# Covering a greasy helical groove on the RapZ C-terminal domain

## The site and the starting binder

The target is the RapZ C-terminal domain-containing protein from Nocardiopsis. The binder is a small helical protein of 91 residues. None of this comes from the bench: the structures and every change in binding are computed, not measured.

Target sequence: MPASSLPPRLRMISFGYAHGAPLGMWLVWDLRALLDDPAYVLDDLQRQRTGLDPVIAAHVLTTPGALEVAAGTVAALDLLRRRVGAGPAVIGWGCTGGKHRSVAMAEHLAVAARAAGWVVDVVHRDLHRPVLAG

Starting binder sequence: MSSALSAALFFLLVSVLDQMASSGEGTDEAMDKVLSALISILSPEQRKELAERIEKAVKENKDPQKRLKKNDPKLFKKFQEFLKRFKKSFQ

The two are predicted to dock like this:
Amino acid sequence: MPASSLPPRLRMISFGYAHGAPLGMWLVWDLRALLDDPAYVLDDLQRQRTGLDPVIAAHVLTTPGALEVAAGTVAALDLLRRRVGAGPAVIGWGCTGGKHRSVAMAEHLAVAARAAGWVVDVVHRDLHRPVLAG
Amino acid sequence: MSSALSAALFFLLVSVLDQMASSGEGTDEAMDKVLSALISILSPEQRKELAERIEKAVKENKDPQKRLKKNDPKLFKKFQEFLKRFKKSFQ
């Protein structure tokens, strides 16, 4: 019986480097280096929200570089599909606190991956953790 | 803008609109909030670039739009409403 008849599984994990990087990630986007922190363009109430908020997500997704990261992720899905076995492939999305950039990107790239035929589990590891200084 | 960028933008737009619909807020109110926020933070040059990218994404992703219309007509209607509001706001 072919085990490959099941749809491929993908985990999107968002995290904050301030809380340490997860293990087992196949592809990691370090968004600290690639995308400007949206906090500089958010008002006080918006900064208290997370990347699950559509306004925050729109800010992150319009940040220069975000669309290129998204396109790169979509392109990588073909490679991941050729390599994935019984367990899920894992894409990590890291920013400093794990609340804005990483959450927005993981959440919305999961939609693109599902459209490409993946069964996607999204884990926002640090969403409710305090923001650490520095 | 490459065809990969155009496809990514299309799916991201659909994803954000879907998020608005499931938030429990009125979708029209959420659209207005997002558009107002984008206008307040983007320069005129950035607004023009975003408009060009969205226009290209719509042109280049006609088959995905047909599938969206067939599979989720409510979300497709929201997509069309967003494009109308976006065009009016970003003139």
């Amino acid at each position: 019986m072919p085990a490959s008849s099941l749809p491929p599984r993908l985990r999107m994990i968002s995290f904050g480097y301030a809380h340490g990087a997860p293990l087992g990630m196949w592809l990691v986007w370090d968004l600290r280096a690639l995308l400007d922190d949206p906090a500089y363009v958010l008002d006080d109430l918006q900064r208290q929200r997370t990347g699950l908020d559509p306004v925050i997500a729109a800010h992150v997704l319009t940040t220069p570089g975000a669309l290129e990261v998204a396109a790169g992720t979509v392109a990588a899905l073909d490679l991941l599909r050729r390599r994935v076995g019984a367990g899920p492939a894992v894409i990590g999305w890291g920013c400093t606190g794990g609340k804005h950039r990483s959450v927005a990107m993981a959440e919305h790239l999961a939609v693109a991956a599902r459209a490409a035929g993946w069964v996607v589990d999204v884990v926002h590891r640090d969403l409710h953790r305090p923001v650490l200084a520095g | 803008m490459s065809s990969a960028l155009s496809a990514a933008l299309f799916f991201l737009l659909v994803s954000v609109l879907d998020q608005m619909a499931s938030s429990g807020e009125g979708t029209d109110e959420a659209m207005d909030k997002v558009l107002s926020a984008l206008i307040s933070i983007l320069s005129p040059e950035q607004r023009k670039e975003l408009a060009e990218r969205i226009e290209k994404a719509v042109k280049e992703n006609k088959d995905p739009q047909k599938r969206l219309k067939k599979n989720d007509p409510k979300l497709f209607k929201k997509f069309q409403e967003f494009l109308k509001r976006f065009k009016k706001s970003f003139q």

The site poses a two-sided problem. Most of it is hydrophobic and shallow, built from target residues such as Pro54, Val55, Ala58, Leu61, Leu67, Ala71, Val111 and Ala115, so a binder has to bury nonpolar side chains closely against small ones. Scattered through that surface are polar groups, His59, Thr62, Glu68 and His108, which lose contact with water when covered and need a suitable partner.

In the starting model, binder helix 1 does most of the work. Leu5, Ala8 and Leu9 cover the target's Leu67 to Ala71 stretch, Phe11 reaches Ala115, Leu12 sits on Leu61 and His108, and Ser15 and Gln19 hydrogen-bond to His108. Helix 2 adds Val34, Leu38 and Ile41 over the target's Pro54 to Thr62, while helix 3 adds Leu50 on Thr62 and Arg53 in a salt bridge with Glu68. This design is the first current lead.

## Helix 1 along His108, and the outlying helices

The first mutant combines leucine 5 to phenylalanine, serine 15 to alanine, leucine 38 to methionine and arginine 53 to glutamine. Predicted affinity decreases sharply, and the lead stays as it is. In the lead, Leu5 packs against the target's Leu67 and Glu68, Ser15 hydrogen-bonds to His108, Leu38 covers Ala58 and Thr62, and Arg53 pairs with Glu68. The mutant has no reliably predicted placement, so there are no new contacts to compare. Alanine cannot replace serine's hydrogen bond, nor neutral glutamine the salt bridge, which may contribute; the four mutations cannot be separated.

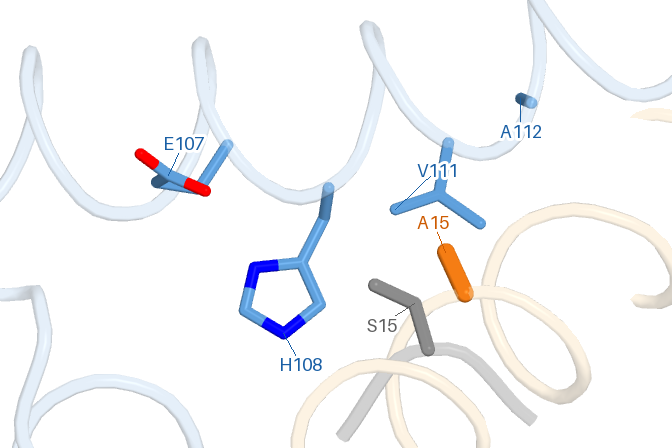
Serine 15 to alanine near the target's Glu107, His108, Val111 and Ala112, with the old side chain gray, the new one orange and the target's residues blue. The close-ups each come from a single predicted structure, whose polar contacts are dashed; a bond that most other predictions lack is treated as absent in the text.

The next mutant carries isoleucine 54 to phenylalanine in helix 3, with leucine 83 to valine and lysine 87 to asparagine in helix 5. The modelled interface deteriorates greatly, and the lead is kept. None of the three original residues holds a steady contact with the target, and the mutant's pose is too uncertain to interpret. The contacts therefore do not explain the loss. Altered packing inside the binder is one possibility.

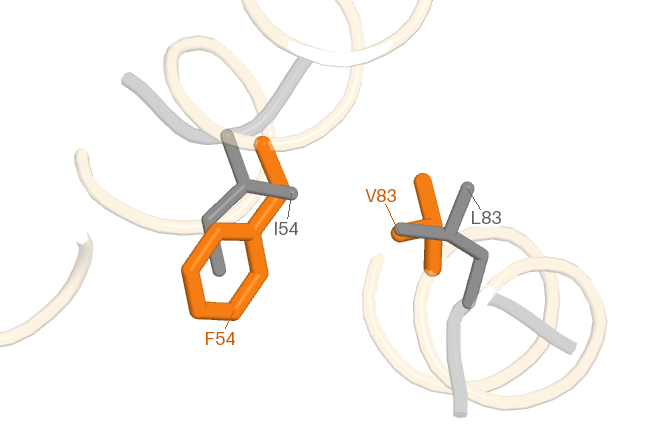
Isoleucine 54 to phenylalanine and leucine 83 to valine, with the mutant laid onto the earlier design's pose and no target residue close enough to be drawn.

Serine 15 to proline stands alone in the next mutant. Predicted affinity falls a long way, and the lead does not change. Ser15 lies in helix 1, where it hydrogen-bonds to the target's His108 and packs on His108 and Val111. No dependable pose emerges with proline. Proline lacks serine's hydroxyl and fits poorly within a helix, so it probably costs both the polar contact and the helix's shape.

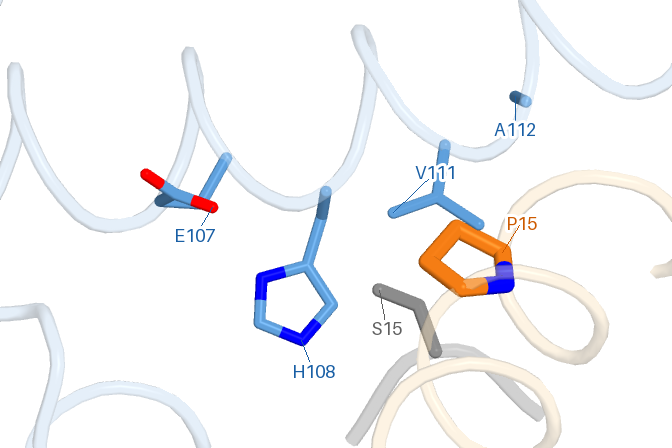
Serine 15 to proline near the target's Glu107, His108, Val111 and Ala112.

Leucine 12 to isoleucine, also a single mutation, comes next. The modelled interface improves greatly, and this mutant becomes the current lead. Leu12 packs on the target's Leu61 and His108; Ile12 keeps both and adds Leu109. The two side chains are equally greasy and differ only in where they branch, so the likely gain is a closer fit to this nonpolar patch.

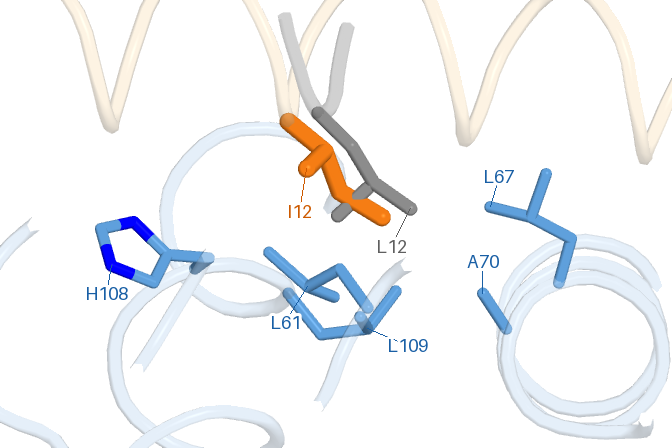
Leucine 12 to isoleucine near the target's Leu61, Leu67, Ala70, His108 and Leu109.

## From Pro54 and His59 across to Ala115

Glutamine 19 to leucine, methionine 20 to isoleucine and isoleucine 41 to glycine arrive together. Predicted affinity decreases, and the lead remains. Leu19 still packs on the target's Pro54 and His108 but gives up Leu52, while Ile20 stays on Pro54 as Met20 did. Gly41 has no side chain with which to hold His59, the clearest loss and a plausible cause. Val16 gains Pro54 and Ala37 gains His59, apparently without making up the difference.

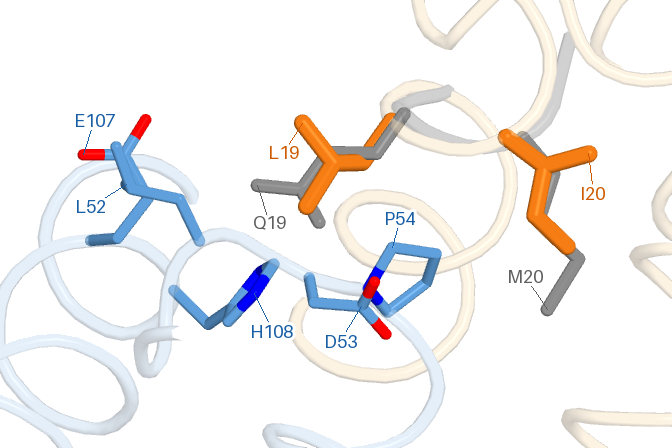
Glutamine 19 to leucine and methionine 20 to isoleucine near the target's Leu52, Asp53, Pro54, Glu107 and His108.

Phenylalanine 11 to leucine is tested by itself. The modelled interface deteriorates greatly, so Phe11 stays in the lead. Phe11 covers the target's Val111, Ala112 and Ala115 from helix 1; Leu11 keeps the two alanines and loses Val111. Contacts made elsewhere by Met1 and Ala4 with Ala71, and by Ile12 with His108, go too. Leucine is smaller than phenylalanine, and probably fills less of this nonpolar surface.

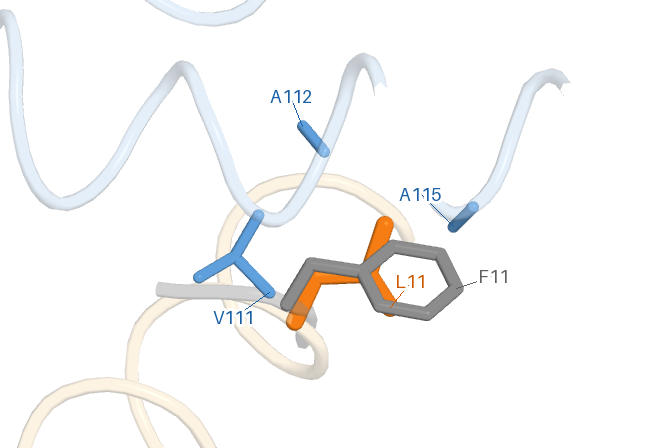
Phenylalanine 11 to leucine near the target's Val111, Ala112 and Ala115.

Another mutant joins isoleucine 12 to phenylalanine, serine 15 to aspartate, leucine 38 to lysine and leucine 50 to lysine. Predicted affinity drops steeply, and the lead is unchanged. The residues replaced cover the target's Leu61, His108 and Leu109 (Ile12), His108 and Val111 (Ser15), Ala58 and Thr62 (Leu38), and Thr62 (Leu50). No trustworthy pose is available for their replacements. Placing two lysines where leucines were buried probably carries a cost in lost water contact, though no single mutation can be held responsible.

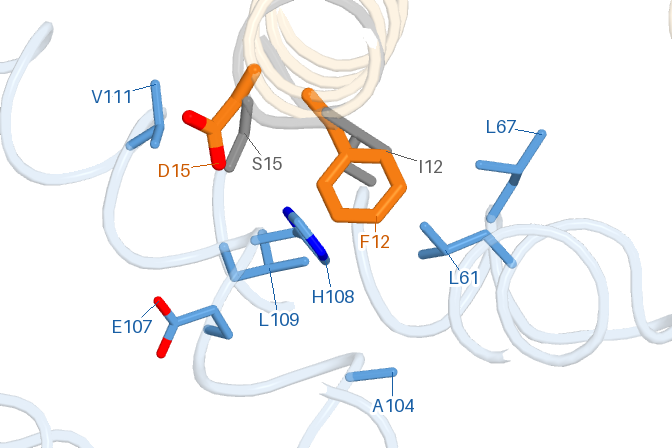
Isoleucine 12 to phenylalanine and serine 15 to aspartate, laid onto the earlier design's pose, near target residues including Leu61, His108, Leu109 and Val111.

## The Thr62 and Glu68 edges

Leucine 50 to glutamine is a single mutation in helix 3. The modelled interface deteriorates greatly, and Leu50 remains in the lead. Leu50 packs on the target's Thr62, a residue with both a methyl and a hydroxyl group. Glutamine could in principle hydrogen-bond there, yet the mutant settles into no clear pose. The loss of a nonpolar side chain at this edge is the likeliest reason.

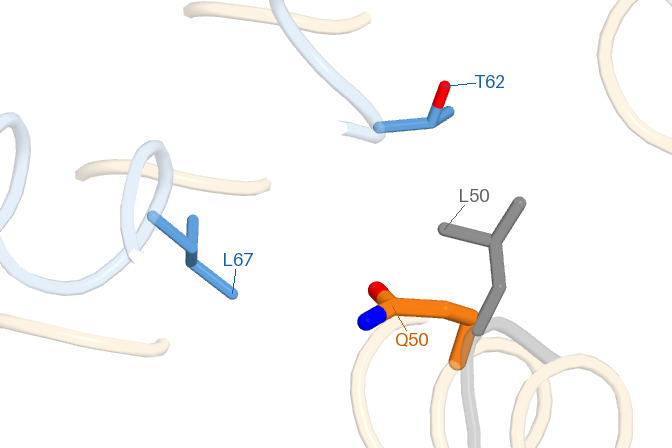
Leucine 50 to glutamine near the target's Thr62 and Leu67.

Leucine 5 to glutamate, glutamine 19 to alanine, alanine 37 to serine and arginine 85 to lysine form the next mutant. Predicted affinity increases, and all four mutations pass into the current lead. Glu5 still packs on the target's Leu67 and Ala71, although its charge lies close to the like charge of Glu68. Ala19 merely grazes Pro54 and His108, where Gln19 packed on both and on Leu52. Ser37 gains a hydrogen bond to His59, a sensible polar match and perhaps part of the benefit. Residue 85 has no steady target contact before or after. Some packing by Met1, Leu9 and Ile12 disappears, so the gain is not fully explained, nor can it be assigned to one mutation.

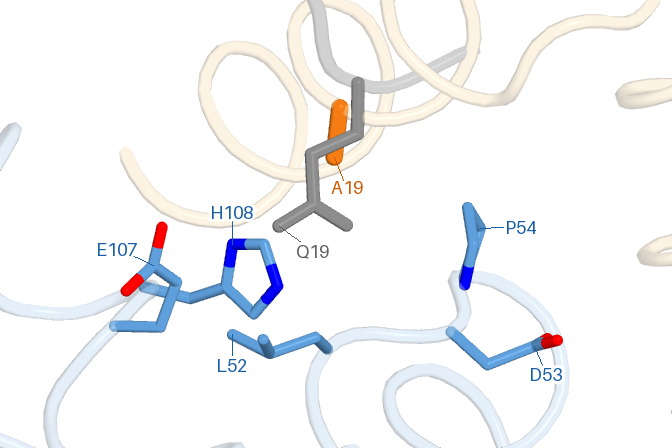
Glutamine 19 to alanine near the target's Leu52, Asp53, Pro54, Glu107 and His108.

Next come glutamate 5 to arginine, lysine 33 to glutamine and arginine 53 to proline. Predicted affinity decreases greatly, and the lead holds. Arg5 has the charge to complement the target's Glu68, but the model shows it packing only on Ala71, with Leu67 lost. Gln33 gives up a faint touch on Val55, and Pro53 loses Arg53's packing on Leu67. Leu9 regains Leu67, while Phe11 leaves Val111 and Val34 leaves Pro54 and Val55. Proline within helix 3 may disturb the binder's shape, but the mutations remain entangled.

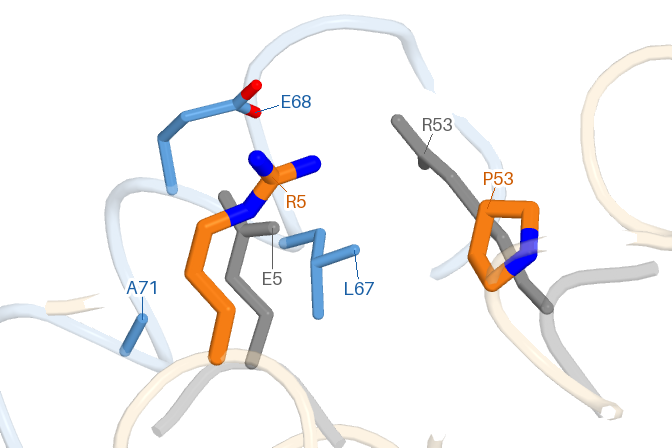
Glutamate 5 to arginine and arginine 53 to proline near the target's Leu67, Glu68 and Ala71.

## Leu61, Leu67 and the neighbouring loop

Leucine 9 to methionine, isoleucine 12 to serine and lysine 56 to glutamate appear together. The modelled interface improves, and this mutant becomes the current lead. Met9 packs on the target's Leu67, which Leu9 only brushed; its longer, flexible side chain may account for that. Ser12 keeps Leu61, gives up Leu109 and packs on His108. Residue 56 touches nothing on the target in either model. Nearby, Ser15 gains a hydrogen bond to the backbone of His108, Ala8 gains Ala71 and Val14 gains Val111, against the loss of Val16 from His108 and Leu38 from Thr62. The separate contributions are unknown.

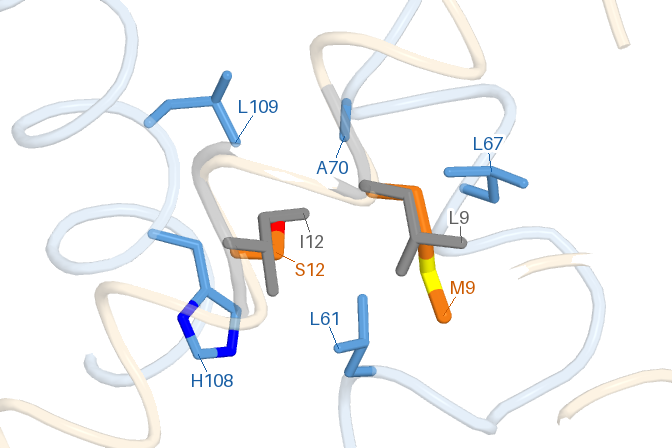
Isoleucine 12 to serine and leucine 9 to methionine near the target's Leu61, Leu67, Ala70, His108 and Leu109.

Leucine 42 to lysine is a lone mutation in a binder loop. Predicted affinity falls greatly, and Leu42 is retained. In the lead this leucine makes only slight contact with the target's Thr62, and the mutant's placement is too unsure to supply new contacts. So light a touch does not account for so large a loss. Exposing a charge where a nonpolar side chain sat may matter more to the binder's own packing.

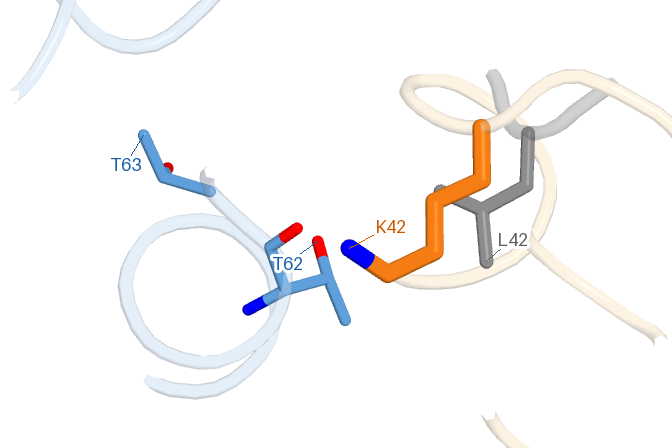
Leucine 42 to lysine, laid onto the earlier design's pose, near the target's Thr62 and Thr63.

Alanine 8 to glutamate, leucine 13 to phenylalanine and serine 15 to glutamine share the following mutant. The modelled interface deteriorates greatly, leaving the lead in place. Ala8 fits against the target's Ala70 and Ala71, Leu13 lightly meets Leu61, and Ser15 hydrogen-bonds to both the side chain and the backbone of His108. The new side chains have no confidently modelled positions. A large, charged glutamate is a poor match for two alanines, which is a reasonable suspicion but not an isolated cause.

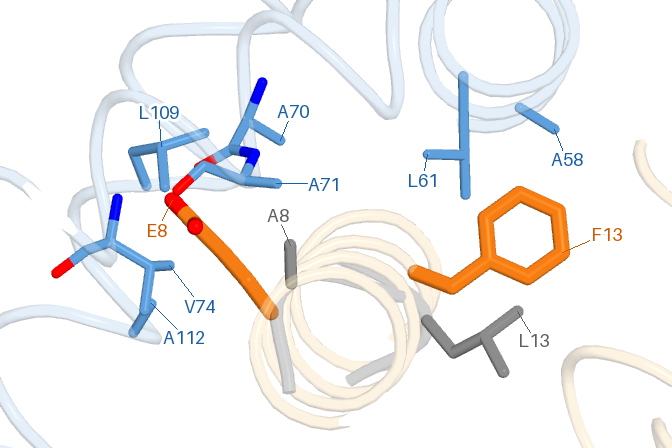
Alanine 8 to glutamate and leucine 13 to phenylalanine, laid onto the earlier design's pose, near target residues including Ala58, Leu61, Ala70, Ala71 and Ala112.

## Helix 1 from end to end, and helix 2 over His59

One mutant brings glutamate 5 to asparagine, serine 15 to tyrosine and alanine 19 to isoleucine. Predicted affinity decreases greatly, and the lead stands. Asn5 removes the like charge near the target's Glu68 but loses Leu67, keeping Ala71. Tyr15 packs on Ala57, Glu107, His108 and Val111, yet both of Ser15's hydrogen bonds to His108 are gone. Ile19 remains on Pro54. Ile41 even gains the target's Val41, and Arg53 a salt bridge with Glu68. More contact evidently does not mean better predicted binding here; the lost hydrogen bonds are one candidate reason.

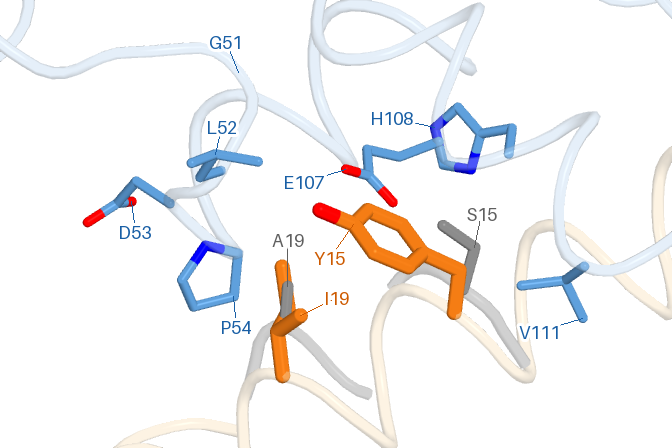
Serine 15 to tyrosine and alanine 19 to isoleucine near target residues including Leu52, Pro54, Glu107, His108 and Val111.

Alanine 4 to asparagine, glutamate 5 to aspartate, valine 14 to isoleucine and lysine 33 to methionine are combined next. The modelled interface worsens by a wide margin, and none of them is carried forward. Ala4 packs on the target's Ala71, Glu5 on Leu67 and Ala71, and Val14 on Val111, while Lys33 barely meets Val55. The mutant gives no firm pose. Polar asparagine suits Ala71 less well than alanine does, but its share of the loss is unknown.

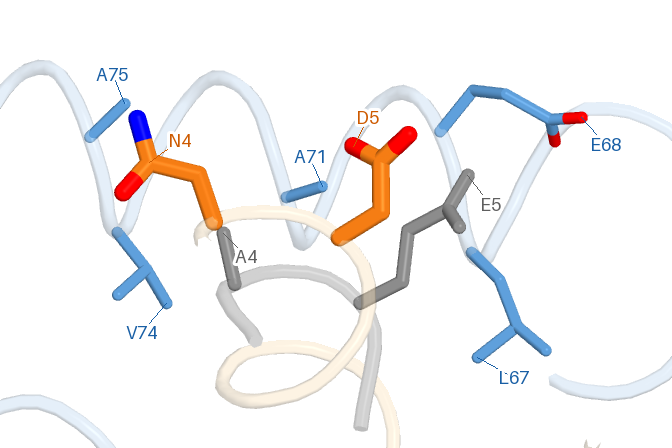
Glutamate 5 to aspartate and alanine 4 to asparagine near the target's Leu67, Glu68, Ala71, Val74 and Ala75.

Phenylalanine 11 to leucine returns, now with valine 16 to leucine and leucine 42 to lysine. Predicted affinity drops greatly, and the lead is kept. Leu11 again loses the target's Val111 while holding Ala112 and Ala115. Leu16 keeps Ala57 and Ala58 and adds Pro54; Lys42 hydrogen-bonds to Thr62, both side chain and backbone; Ile41 gains Val41. Ser15 loses its hydrogen bond to the backbone of His108. The result agrees with the large losses seen when the mutations at 11 and 42 were each made alone, and the new contacts seem not to compensate.

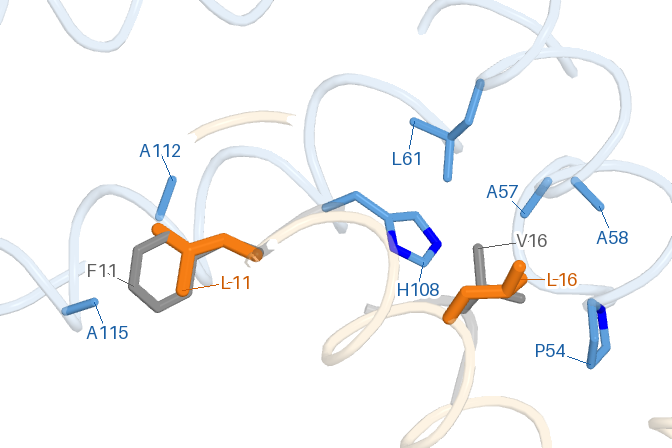
Valine 16 to leucine and phenylalanine 11 to leucine near target residues including Pro54, Ala57, Ala58, Ala112 and Ala115.

Serine 37 to lysine, isoleucine 41 to glycine, leucine 83 to valine and lysine 85 to arginine make up another mutant. The modelled interface deteriorates greatly, and the lead persists. Lys37 packs on the target's Val55 and His59 but loses Ser37's hydrogen bond to His59, and Gly41 leaves His59 altogether. Residues 83 and 85 are away from the target throughout. Leu13 gains Leu61 and Leu38 gains Thr62, while Val34 loses Val55 and Leu50 loses Thr62. Weaker cover of His59 is a likely contributor.

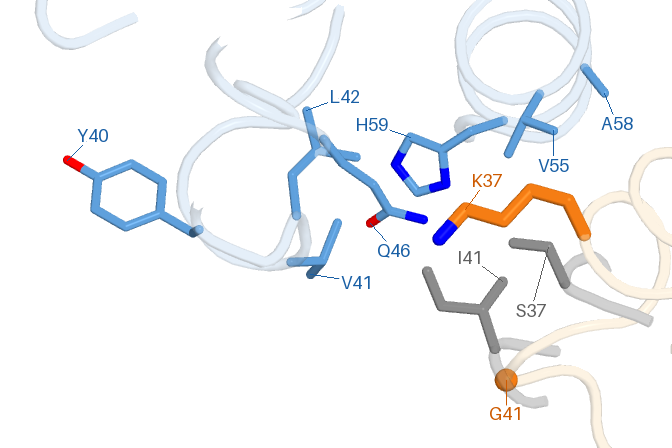
Serine 37 to lysine and isoleucine 41 to glycine near target residues including Val41, Val55, Ala58 and His59.

Alanine 8 to serine, serine 15 to tyrosine, valine 34 to threonine and leucine 38 to glutamine are introduced together. Predicted affinity decreases greatly, and the lead is unaltered. Ala8 packs on the target's Ala70 and Ala71, Ser15 hydrogen-bonds to His108, Val34 covers Pro54 and Val55, and Leu38 covers Ala58. With no settled pose for the mutant, its contacts cannot be compared. Three of the four mutations add polarity against nonpolar target residues, a plausible shared cost.

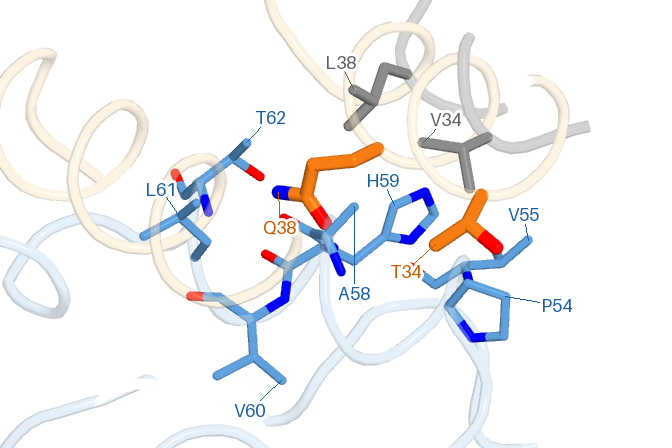
Leucine 38 to glutamine and valine 34 to threonine, laid onto the earlier design's pose, near target residues including Pro54, Val55, Ala58 and Thr62.

## What this target wants from a binder

The overall best design is the mutant that introduced Met9, Ser12 and Glu56, on top of Glu5, Ala19, Ser37 and Lys85. Its predicted affinity is far above that of the starting binder, and its interface is confidently modelled.

Final binder sequence: MSSAESAAMFFSLVSVLDAMASSGEGTDEAMDKVLSSLISILSPEQRKELAERIEEAVKENKDPQKRLKKNDPKLFKKFQEFLKKFKKSFQ

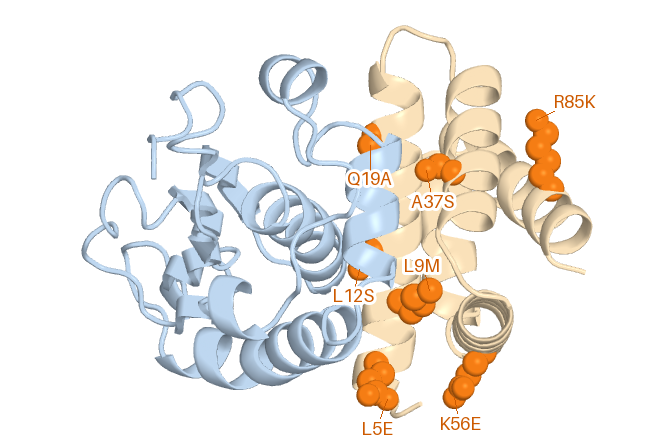
The whole final complex, with the target pale blue, the binder pale orange and the side chains that differ from the start shown as orange spheres.

The predictions favor a mostly nonpolar helix 1 with a few well-placed polar groups. Phe11 has the firmest support: leucine there, alone or in company, goes with a large loss. Ser15 is best kept beside the target's His108. Proline alone is strongly disfavored, and alanine, aspartate, glutamine and tyrosine all appear in much weaker mutants, though never alone. Small Ala8 suits Ala70 and Ala71, with the same caveat.

Position 12 is more permissive. Isoleucine alone beats leucine, and serine later appears in a better combination, whereas phenylalanine occurs only in a poor one. At position 19, alanine belongs to an improved group, while leucine and isoleucine belong to weaker ones. Glu5 is a puzzle: it sits near like-charged Glu68, yet mutants replacing it with arginine, asparagine or aspartate all fare much worse, always alongside other mutations.

On helices 2 and 3 and the loop between them, the predictions favor nonpolar side chains at 34, 38, 41, 42 and 50. The evidence is clearest for Leu42 and Leu50, where a single polar or charged replacement is costly. Ser37 offers His59 a hydrogen bond, and Arg53 is better left in place than changed to glutamine or proline, as far as grouped mutations can show.

What to avoid, then, is proline inside helix 1, polar or charged groups in place of the buried leucines, and the assumption that every added contact helps. Positions far from the target deserve care as well, since mutations there can accompany large losses that the contacts do not explain.